# Fitting an antibody to a charged helix on gluconate 5-dehydrogenase

A surface rich in charged side chains is comfortable in water, and a binder that covers it has to make up for the water it displaces. This site on gluconate 5-dehydrogenase from Pseudomonadota poses that problem: a largely acidic helix lies beside strands and loops that mix polar and greasy residues.

The binder is an antibody Fv. Nothing here is measured in a lab; every structure and every change in binding is a model's prediction.

Target sequence: MSALFDLTGKTALVTGSARGLGFAYAEGLAAAGARVILNDIRETLLAESVDALASKGYSAHGAAFDVTSEEAIEKAFAELDAQDIHVDILINNAGIQYRKPMVELELEKLAKSD

Starting design: VH: QVQLVESGGGSVQPGRSLRLSCEASGFTYDDLADHWVRQPPGKGLEWVSSILASVILTAYADSVKGRFTISRDNARNSLYLQMNSLRLEDTAFYYCAKTVLIDKSLLRILIYWGQGTLVTVSS VL: QSVLTQPPSASGTPGQRVTISCSGSSSNIGSNKVYWYQQLPGTAPKLLIYRNNNRASGVPDRFSGSRSGTSASLAISGLRSEDEADYYCAASDNRRPGAHVFGTGTKVTVL

Here is the predicted structure of the unmutated complex.
């Protein structure tokens, strides 16, 4: 039963996660063993939220890209992909919308990771 | 005319600090990540550290973790490596490298390298 | 900490085919894309192959790469004297995001 909630070795990205429900999702995933990437455009707030999870011994990182910008989203995923950082779990807490084929391709890749 | 130029190398005693810089010029492509890679004289390449361009994520080799810090200054288009508590085994040529996206639609990348700067740690 | 294992040397005569193996583990080559670099004597490394089998801009088609399981291979067909260099494989290391590992290097000698 406990192995059913074991996310050790998985990487999660939670959009809009420096505060509120997104932070709660990120903390829950981290507590289950995931490496979490928090996202918020507000860099100082994001750093505080990352530090809060890190102080509990979780693997937490920040990504300060604008989730309302298709260009910024595409660049962030290109950075992750080029470094073979595979996002296994995507929690679209911020409600990201996409209109371009390249963005759809990157999302299909992330969706197929689980 | 893409160019990366390292600086800040030199000779120091063990326990001392150095700061390496890497200045990038001539880039017209999206940068994705920056790296420091070292090569002891007569030996092979060893990855030291990486930093992603807009995703706030850094990584370090176990041999340097806690002693070295990678950072960027986007306004100056510069990459740095702060090296504290230097040891004899840190003696090497230090290269900076930059991963760029040269074609968004084909997801084509290149990795550019500087020419290296020598760090010598000796008593 | 880990390294990718390469033969320390390989040699051939002009026109021959030379292959260089690169052996890793499930945490690196087994899960991630392989890159190859050429380092001519006294110079910085240059990218040859990215993401297993894609030639970088300006690299001749006599260079090719492949990956199978936890191993990778670089082939140089039609060997030329200017190919005399050190060759390194590299891959990401899954044990930590953004980590990388290089191969031990192979010196290619043209006889």
């Amino acid at each position: 039963m406990s192995a059913l909630f074991d996310l050790t070795g998985k990487t999660a990205l939670v959009t809009g996660s420096a505060r509120g429900l997104g932070f709660a999702y990120a903390e829950g995933l981290a507590a289950a063993g995931a490496r979490v990437i928090l996202n918020d455009i507000r860099e100082t707030l994001l750093a505080e939220s990352v530090d809060a999870l890190a102080s509990k011994g979780y693997s937490a990182h920040g990504a300060a890209f604008d989730v309302t910008s298709e260009e910024a989203i595409e660049k962030a995923f290109a950075e992750l992909d080029a470094q073979d950082i595979h996002v296994d779990i995507l929690i679209n807490n911020a409600g990201i919308q996409y209109r371009k084929p390249m963005v759809e391709l990157e999302l299909e890749k992330l969706a197929k990771s689980d | 005319q893409v160019q990366l130029v390292e600086s800040g190398g030199g000779s120091v005693q063990p326990g001392r600090s150095l700061r390496l810089s890497c200045e990038a010029s001539g880039f017209t492509y999206d940068d994705l990540a920056d790296h420091w890679v070292r090569q002891p004289p007569g030996k092979g390449l060893e990855w030291v550290s990486s930093i992603l361009a807009s995703v706030i994520l850094t990584a370090y080799a176990d041999s340097v973790k806690g002693r070295f810090t990678i950072s960027r200054d986007n306004a100056r288009n510069s990459l740095y490596l702060q090296m504290n508590s230097l040891r004899l085994e840190d003696t090497a040529f230090y290269y900076c490298a930059k991963t760029v996206l040269i074609d968004k639609s084909l997801l084509r990348i290149l990795i550019y390298w500087g020419q290296g700067t020598l760090v010598t740690v000796s008593s | 900490q880990s390294v990718l294992t390469q033969p320390p040397s390989a040699s051939g005569t002009p026109g021959q085919r030379v292959t260089i193996s690169c052996s890793g583990s499930s945490s690196n080559i087994g899960s991630n894309k392989v890159y190859w670099y050429q380092q001519l004597p006294g110079t910085a490394p240059k990218l040859l192959i990215y993401r297993n089998n894609n030639r970088a801009s300006g690299v001749p088609d006599r260079f090719s790469g492949s990956r199978s399981g936890t191993s990778a291979s670089l082939a140089i067909s039609g060997l030329r004297s200017e190919d005399e260099a050190d060759y390194y494989c590299a891959a990401s290391d899954n044990r930590r995001p953004g980590a990388h590992v290089f191969g031990t290097g192979t010196k290619v000698t043209v006889l």

Numbering runs sequentially along each chain, without an antibody scheme. At the start, the first two heavy-chain loops meet the target helix around K75 and E79, while the light chain covers target R35 and the stretch from D81 to I85. Each mutant is built on the best design so far, called the parent sequence.

## Heavy-chain D31N and light-chain K33Y

After heavy-chain D31N and light-chain K33Y, the predicted affinity is about the same. Heavy-chain D31 makes a backbone hydrogen bond to target K75, whereas asparagine only grazes K75 and E79. The light-chain tyrosine rests against target D84, which the lysine hardly reaches. A small loss and a small gain may cancel, and neither swap is kept.

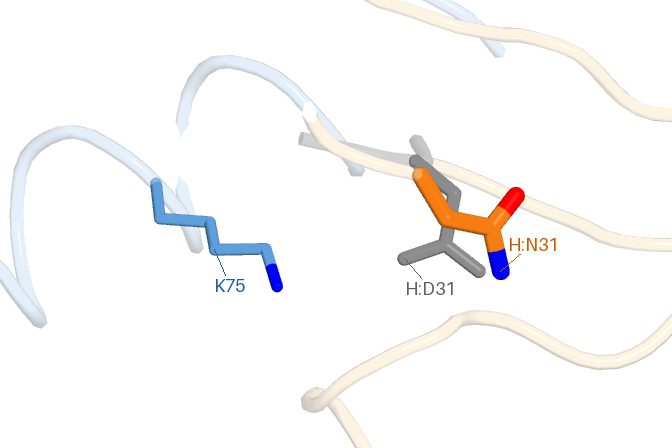
Heavy-chain D31N beside target K75, with the old side chain in gray, the new one in orange and the target in blue. The close-ups each come from a single predicted structure, whose polar contacts are dashed; the description keeps to bonds found in a majority of the models.

## Heavy-chain V55P and I56G

Modelled binding after heavy-chain V55P and I56G is far worse than that of the parent sequence. The valine lies against target A63, A76 and E79 and bonds to E79 through its backbone, while the isoleucine pairs backbones with target G62. The mutant has no reliable placement and is dropped. Proline lacks a backbone NH and glycine adds flexibility, so either could unsettle this loop.

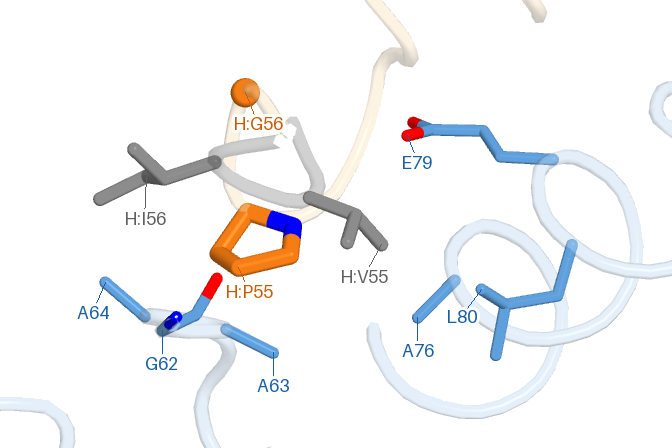
Heavy-chain V55P and I56G laid onto the parent pose, near target G62, A63, A64, A76 and E79.

## Heavy-chain L101R

In silico, the heavy-chain L101R mutant's affinity improves greatly over the parent sequence. Leucine only brushes target A78, but arginine forms a salt bridge with target E74. A long, positive side chain seems well suited to reaching this acid. Elsewhere, heavy-chain D30 gains a salt bridge with target K75, and heavy-chain L32 gains contact with target A82. The swap is carried forward.

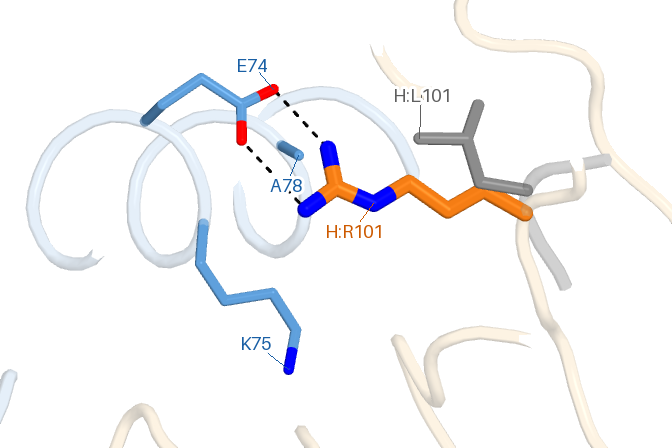
Heavy-chain L101R with target E74, K75 and A78.

## Heavy-chain L32V and L107I

The affinity of the heavy-chain L32V and L107I mutant is estimated to be far below that of the parent sequence. Heavy-chain L32 nestles among target K75, A78, E79 and A82, while heavy-chain L107 only skims the helix. No trustworthy complex emerges, and both leucines stay. Valine may be too short to span those helical turns, though the two swaps cannot be separated.

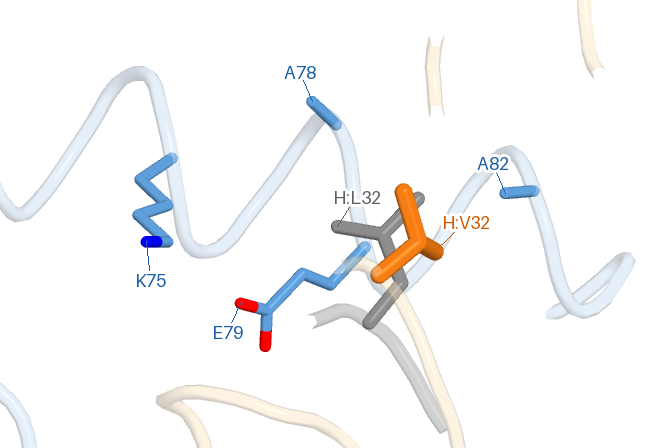
Heavy-chain L32V with target K75, A78, E79 and A82.

## Heavy-chain L52N and S54L

Carrying heavy-chain L52N and S54L, the modelled complex appears much less stable. Asparagine adds hydrogen bonds to target Q83 and the E79 backbone but gives up the leucine's contact with target L80. At heavy-chain 54, leucine gains packing and a backbone bond with target A64, but loses the serine's side-chain bond to target E79.

The heavy-chain D30 salt bridge and the bond from light-chain N94 to target R35 also vanish. Covering a carboxylate while removing its hydroxyl partner is one plausible cost. The parent sequence stands.

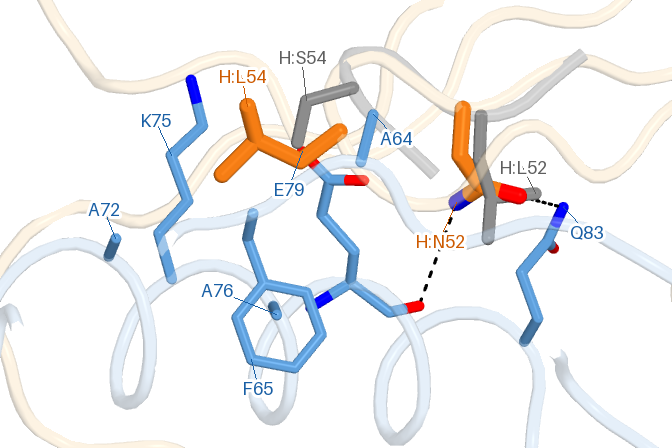
Heavy-chain S54L and L52N near target A64, K75, E79 and Q83.

## Heavy-chain L107K

After heavy-chain L107K, the computed affinity is essentially unchanged. Leucine makes glancing contact with target A78 and D81, and lysine finds no lasting partner. Simply placing a positive charge near an acidic surface is apparently not enough, and the swap is not kept.

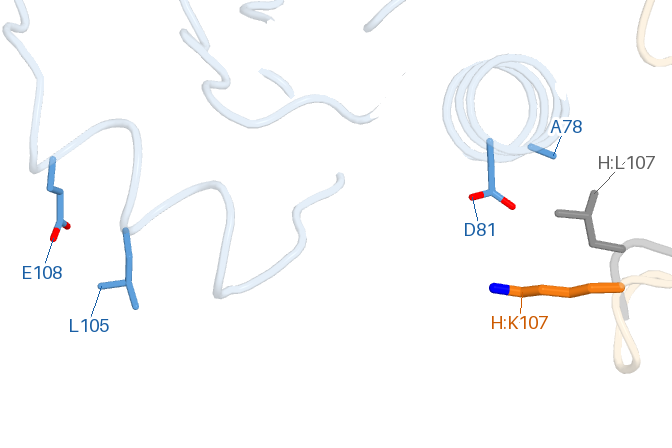
Heavy-chain L107K with target A78, D81, L105 and E108.

## Heavy-chain D30T

Predicted binding after heavy-chain D30T is worse than that of the parent sequence. Threonine still touches target K75, but it is neutral and cannot keep the aspartate's salt bridge. This single swap suggests that a negative charge is useful beside that lysine, so aspartate stays.

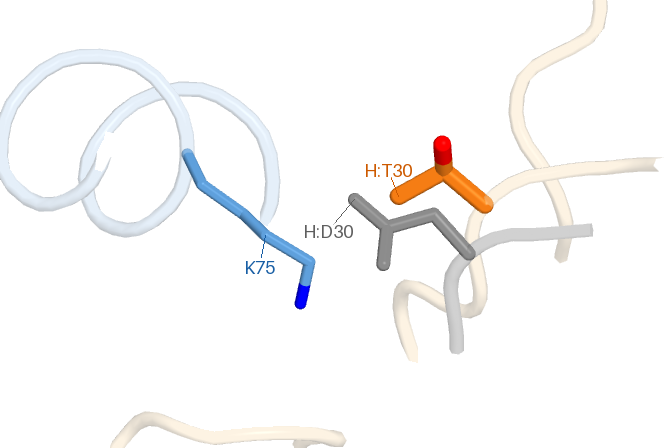
Heavy-chain D30T beside target K75.

## Light-chain N32H, R51M and P97Q

In silico, affinity with light-chain N32H, R51M and P97Q declines sharply. Histidine touches target D84 as asparagine does, but methionine forfeits the arginine's salt bridge with target D81. Glutamine trades the proline's packing against target R35, H61 and I85 for a hydrogen bond to target S59.

Light-chain S92 and N94 also lose their hold on target D84 and R35, respectively. The missing charge pair and nonpolar contact could both contribute, and all three swaps are discarded.

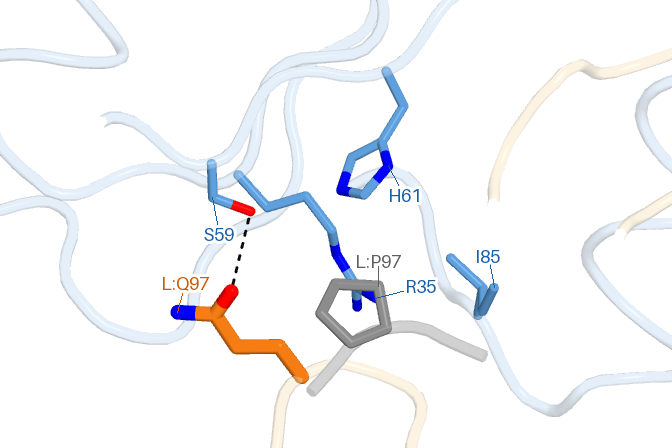
Light-chain P97Q with target R35, S59, H61 and I85.

## Heavy-chain L32Y and A33Q

The heavy-chain L32Y and A33Q mutant's affinity is estimated to be much lower than that of the parent sequence. The leucine fits along the target helix from K75 to A82, and the alanine just reaches target Q83. The mutant cannot be docked with confidence, so crowding by the larger side chains is only a guess. Neither is kept.

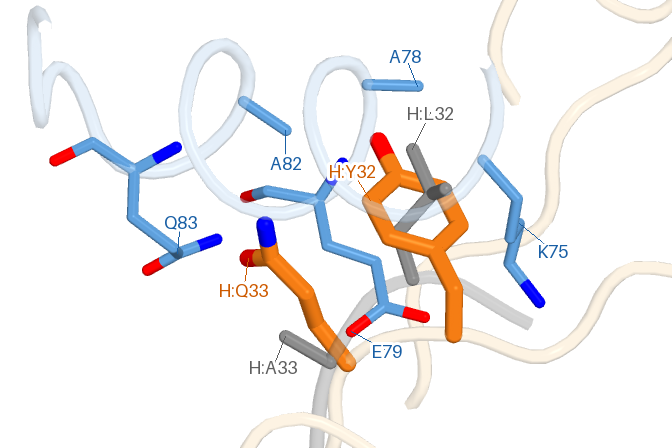
Heavy-chain L32Y and A33Q laid onto the parent pose, with target K75, A78, E79, A82 and Q83.

## Heavy-chain L32P and A53V

With heavy-chain L32P and A53V, the predicted complex appears far less stable. In the parent sequence both residues meet target E79, the leucine by packing and the alanine by a backbone hydrogen bond. The mutant's binding mode is uncertain. Proline may distort one loop, or valine may crowd the other, and the pair is set aside.

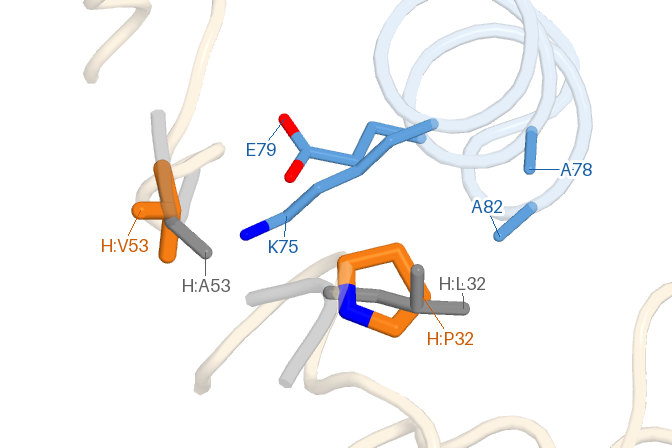
Heavy-chain L32P and A53V with target K75, A78, E79 and A82.

## Heavy-chain A33F and T99N, light-chain K33F

After heavy-chain A33F and T99N plus light-chain K33F, the expected affinity is far lower. The original heavy-chain residues lightly touch target Q83, and the light-chain lysine grazes target D84. Such faint contacts do not explain the drop, and the mutant yields no dependable structure. There may be too little room for an aromatic ring. The parent sequence is retained.

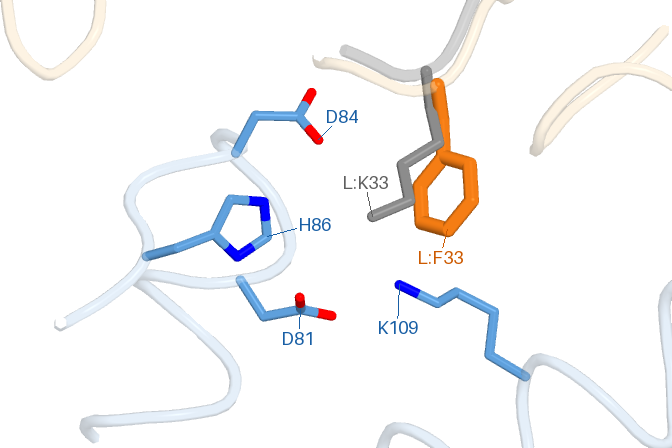
Light-chain K33F laid onto the parent pose, with target D81, D84, H86 and K109.

## Heavy-chain A33H, L57I and S105D

Computed binding after heavy-chain A33H, L57I and S105D is much worse than that of the parent sequence. Histidine adds packing against target A82 and Q83 and a hydrogen bond to Q83. Isoleucine keeps the leucine's contact with target H61 but loses I85, and heavy-chain 105 has no persistent contact either way. The salt bridge from heavy-chain D30 to target K75 also disappears. These losses may outweigh the histidine's new contacts, and the mutant is dropped.

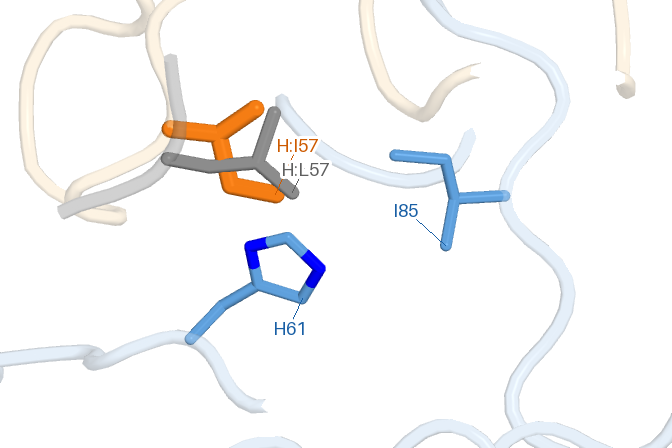
Heavy-chain L57I with target H61 and I85.

## Heavy-chain D30E and light-chain P97L

In silico, affinity with heavy-chain D30E and light-chain P97L improves over the parent sequence. Leucine keeps the proline's contacts with target R35, H61 and I85 and extends to T11 and I37. Glutamate stays against target K75 and preserves the negative charge, though not the salt bridge. Fuller coverage of the partly nonpolar strand surface is a likely explanation, but neither swap is tested alone. Both are carried forward.

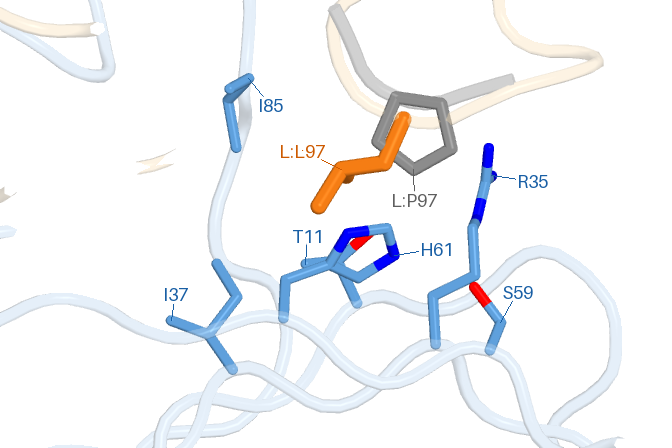
Light-chain P97L with target T11, R35, I37, S59, H61 and I85.

## Heavy-chain V55T

The heavy-chain V55T mutant's affinity is estimated to be far lower than that of the parent sequence. Valine sits against target A63, F65 and A76, with backbone bonds to target A64 and E79. Threonine has nearly the same shape, with a hydroxyl replacing one methyl, yet no convincing bound arrangement is found. The contacts offer no clear explanation, and valine stays.

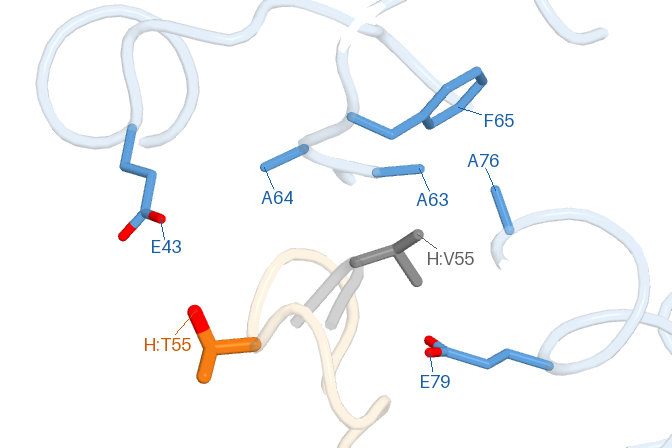
Heavy-chain V55T laid onto the parent pose, near target A63, A64, F65, A76 and E79.

## Heavy-chain V55T, light-chain N32G and A99G

Carrying heavy-chain V55T with light-chain N32G and A99G, the modelled complex appears more stable than that of the parent sequence. Threonine retains the valine's packing and backbone bonds and adds a hydrogen bond to target E79. Neither glycine has a steady contact, so the asparagine's packing against target D84 is lost.

Target Q83 changes partners, gaining a hydrogen bond from heavy-chain S50 while losing bonds from light-chain S92 and H100 and contact with heavy-chain A33. Heavy-chain I56 now leans on target E43 and A64. Since V55T alone fares so poorly, one or both glycines probably let the loops settle differently. All three swaps are kept.

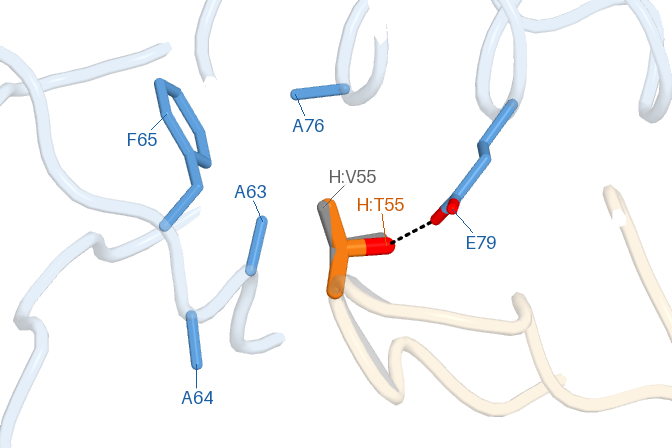
Heavy-chain V55T with target A63, A64, F65, A76 and E79.

## Heavy-chain T99S, light-chain L97V and G98P

After heavy-chain T99S with light-chain L97V and G98P, the predicted affinity is much lower. The shorter valine no longer reaches target T11 or I37, and proline replaces the glycine's backbone bond to target Q83 with simple packing. Heavy-chain 99 remains marginal.

Heavy-chain S50, L52 and L57 also lose contacts with target Q83, L80 and I37, respectively. Gains elsewhere, including a salt bridge from light-chain R51 to target D84, apparently do not compensate. These swaps are discarded.

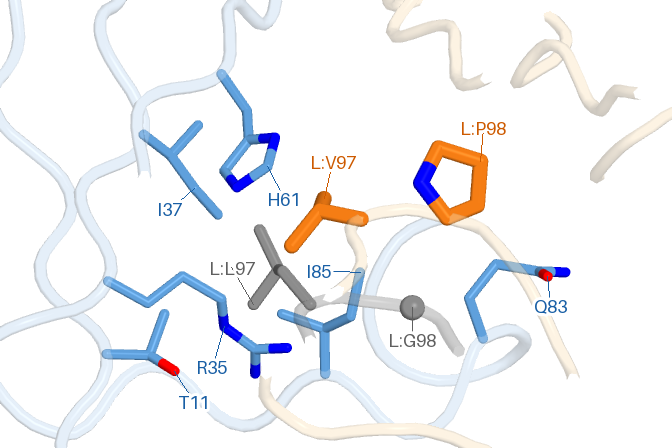
Light-chain L97V and G98P with target T11, R35, I37, H61, Q83 and I85.

## The final design

The best design carries heavy-chain D30E, V55T and L101R with light-chain N32G, P97L and A99G. It is predicted to bind far better than the starting design, and its interface is modelled with confidence.

Final design: VH: QVQLVESGGGSVQPGRSLRLSCEASGFTYEDLADHWVRQPPGKGLEWVSSILASTILTAYADSVKGRFTISRDNARNSLYLQMNSLRLEDTAFYYCAKTVRIDKSLLRILIYWGQGTLVTVSS VL: QSVLTQPPSASGTPGQRVTISCSGSSSNIGSGKVYWYQQLPGTAPKLLIYRNNNRASGVPDRFSGSRSGTSASLAISGLRSEDEADYYCAASDNRRLGGHVFGTGTKVTVL

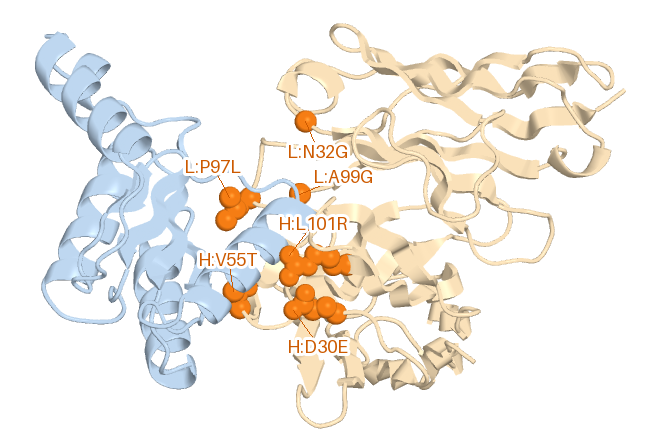
The whole final complex, with the target in pale blue, the binder in pale orange and the side chains that differ from the start as orange spheres.

## What this target wants from a binder

Along the helix, the predictions favor charges that face a specific partner. Arginine at heavy-chain 101, opposite target E74, has the clearest support, followed by an acid at heavy-chain 30 beside target K75. Light-chain R51 pairs with target D81, though its removal is tested only alongside other swaps.

At the center, the favored designs surround target E79 with hydrogen bonds from the backbone of heavy-chain 53 to 55 and the hydroxyl of heavy-chain S54, flanked by leucines at heavy-chain 32 and 52. Heavy-chain 55 suits a small branched residue, with threonine favored only in company with the light-chain glycine swaps. Over target I37, H61 and I85, the preferred side chains are leucines at heavy-chain 57 and light-chain 97, while heavy-chain S50 and the backbone of light-chain G98 hold target Q83.

The predictions disfavor combinations that replace heavy-chain L32, enlarge heavy-chain A33, put new prolines into the contact loops or reduce the nonpolar cover on the strands. Extra hydrogen bonds do not rescue the mutants that give up established packing and salt bridges.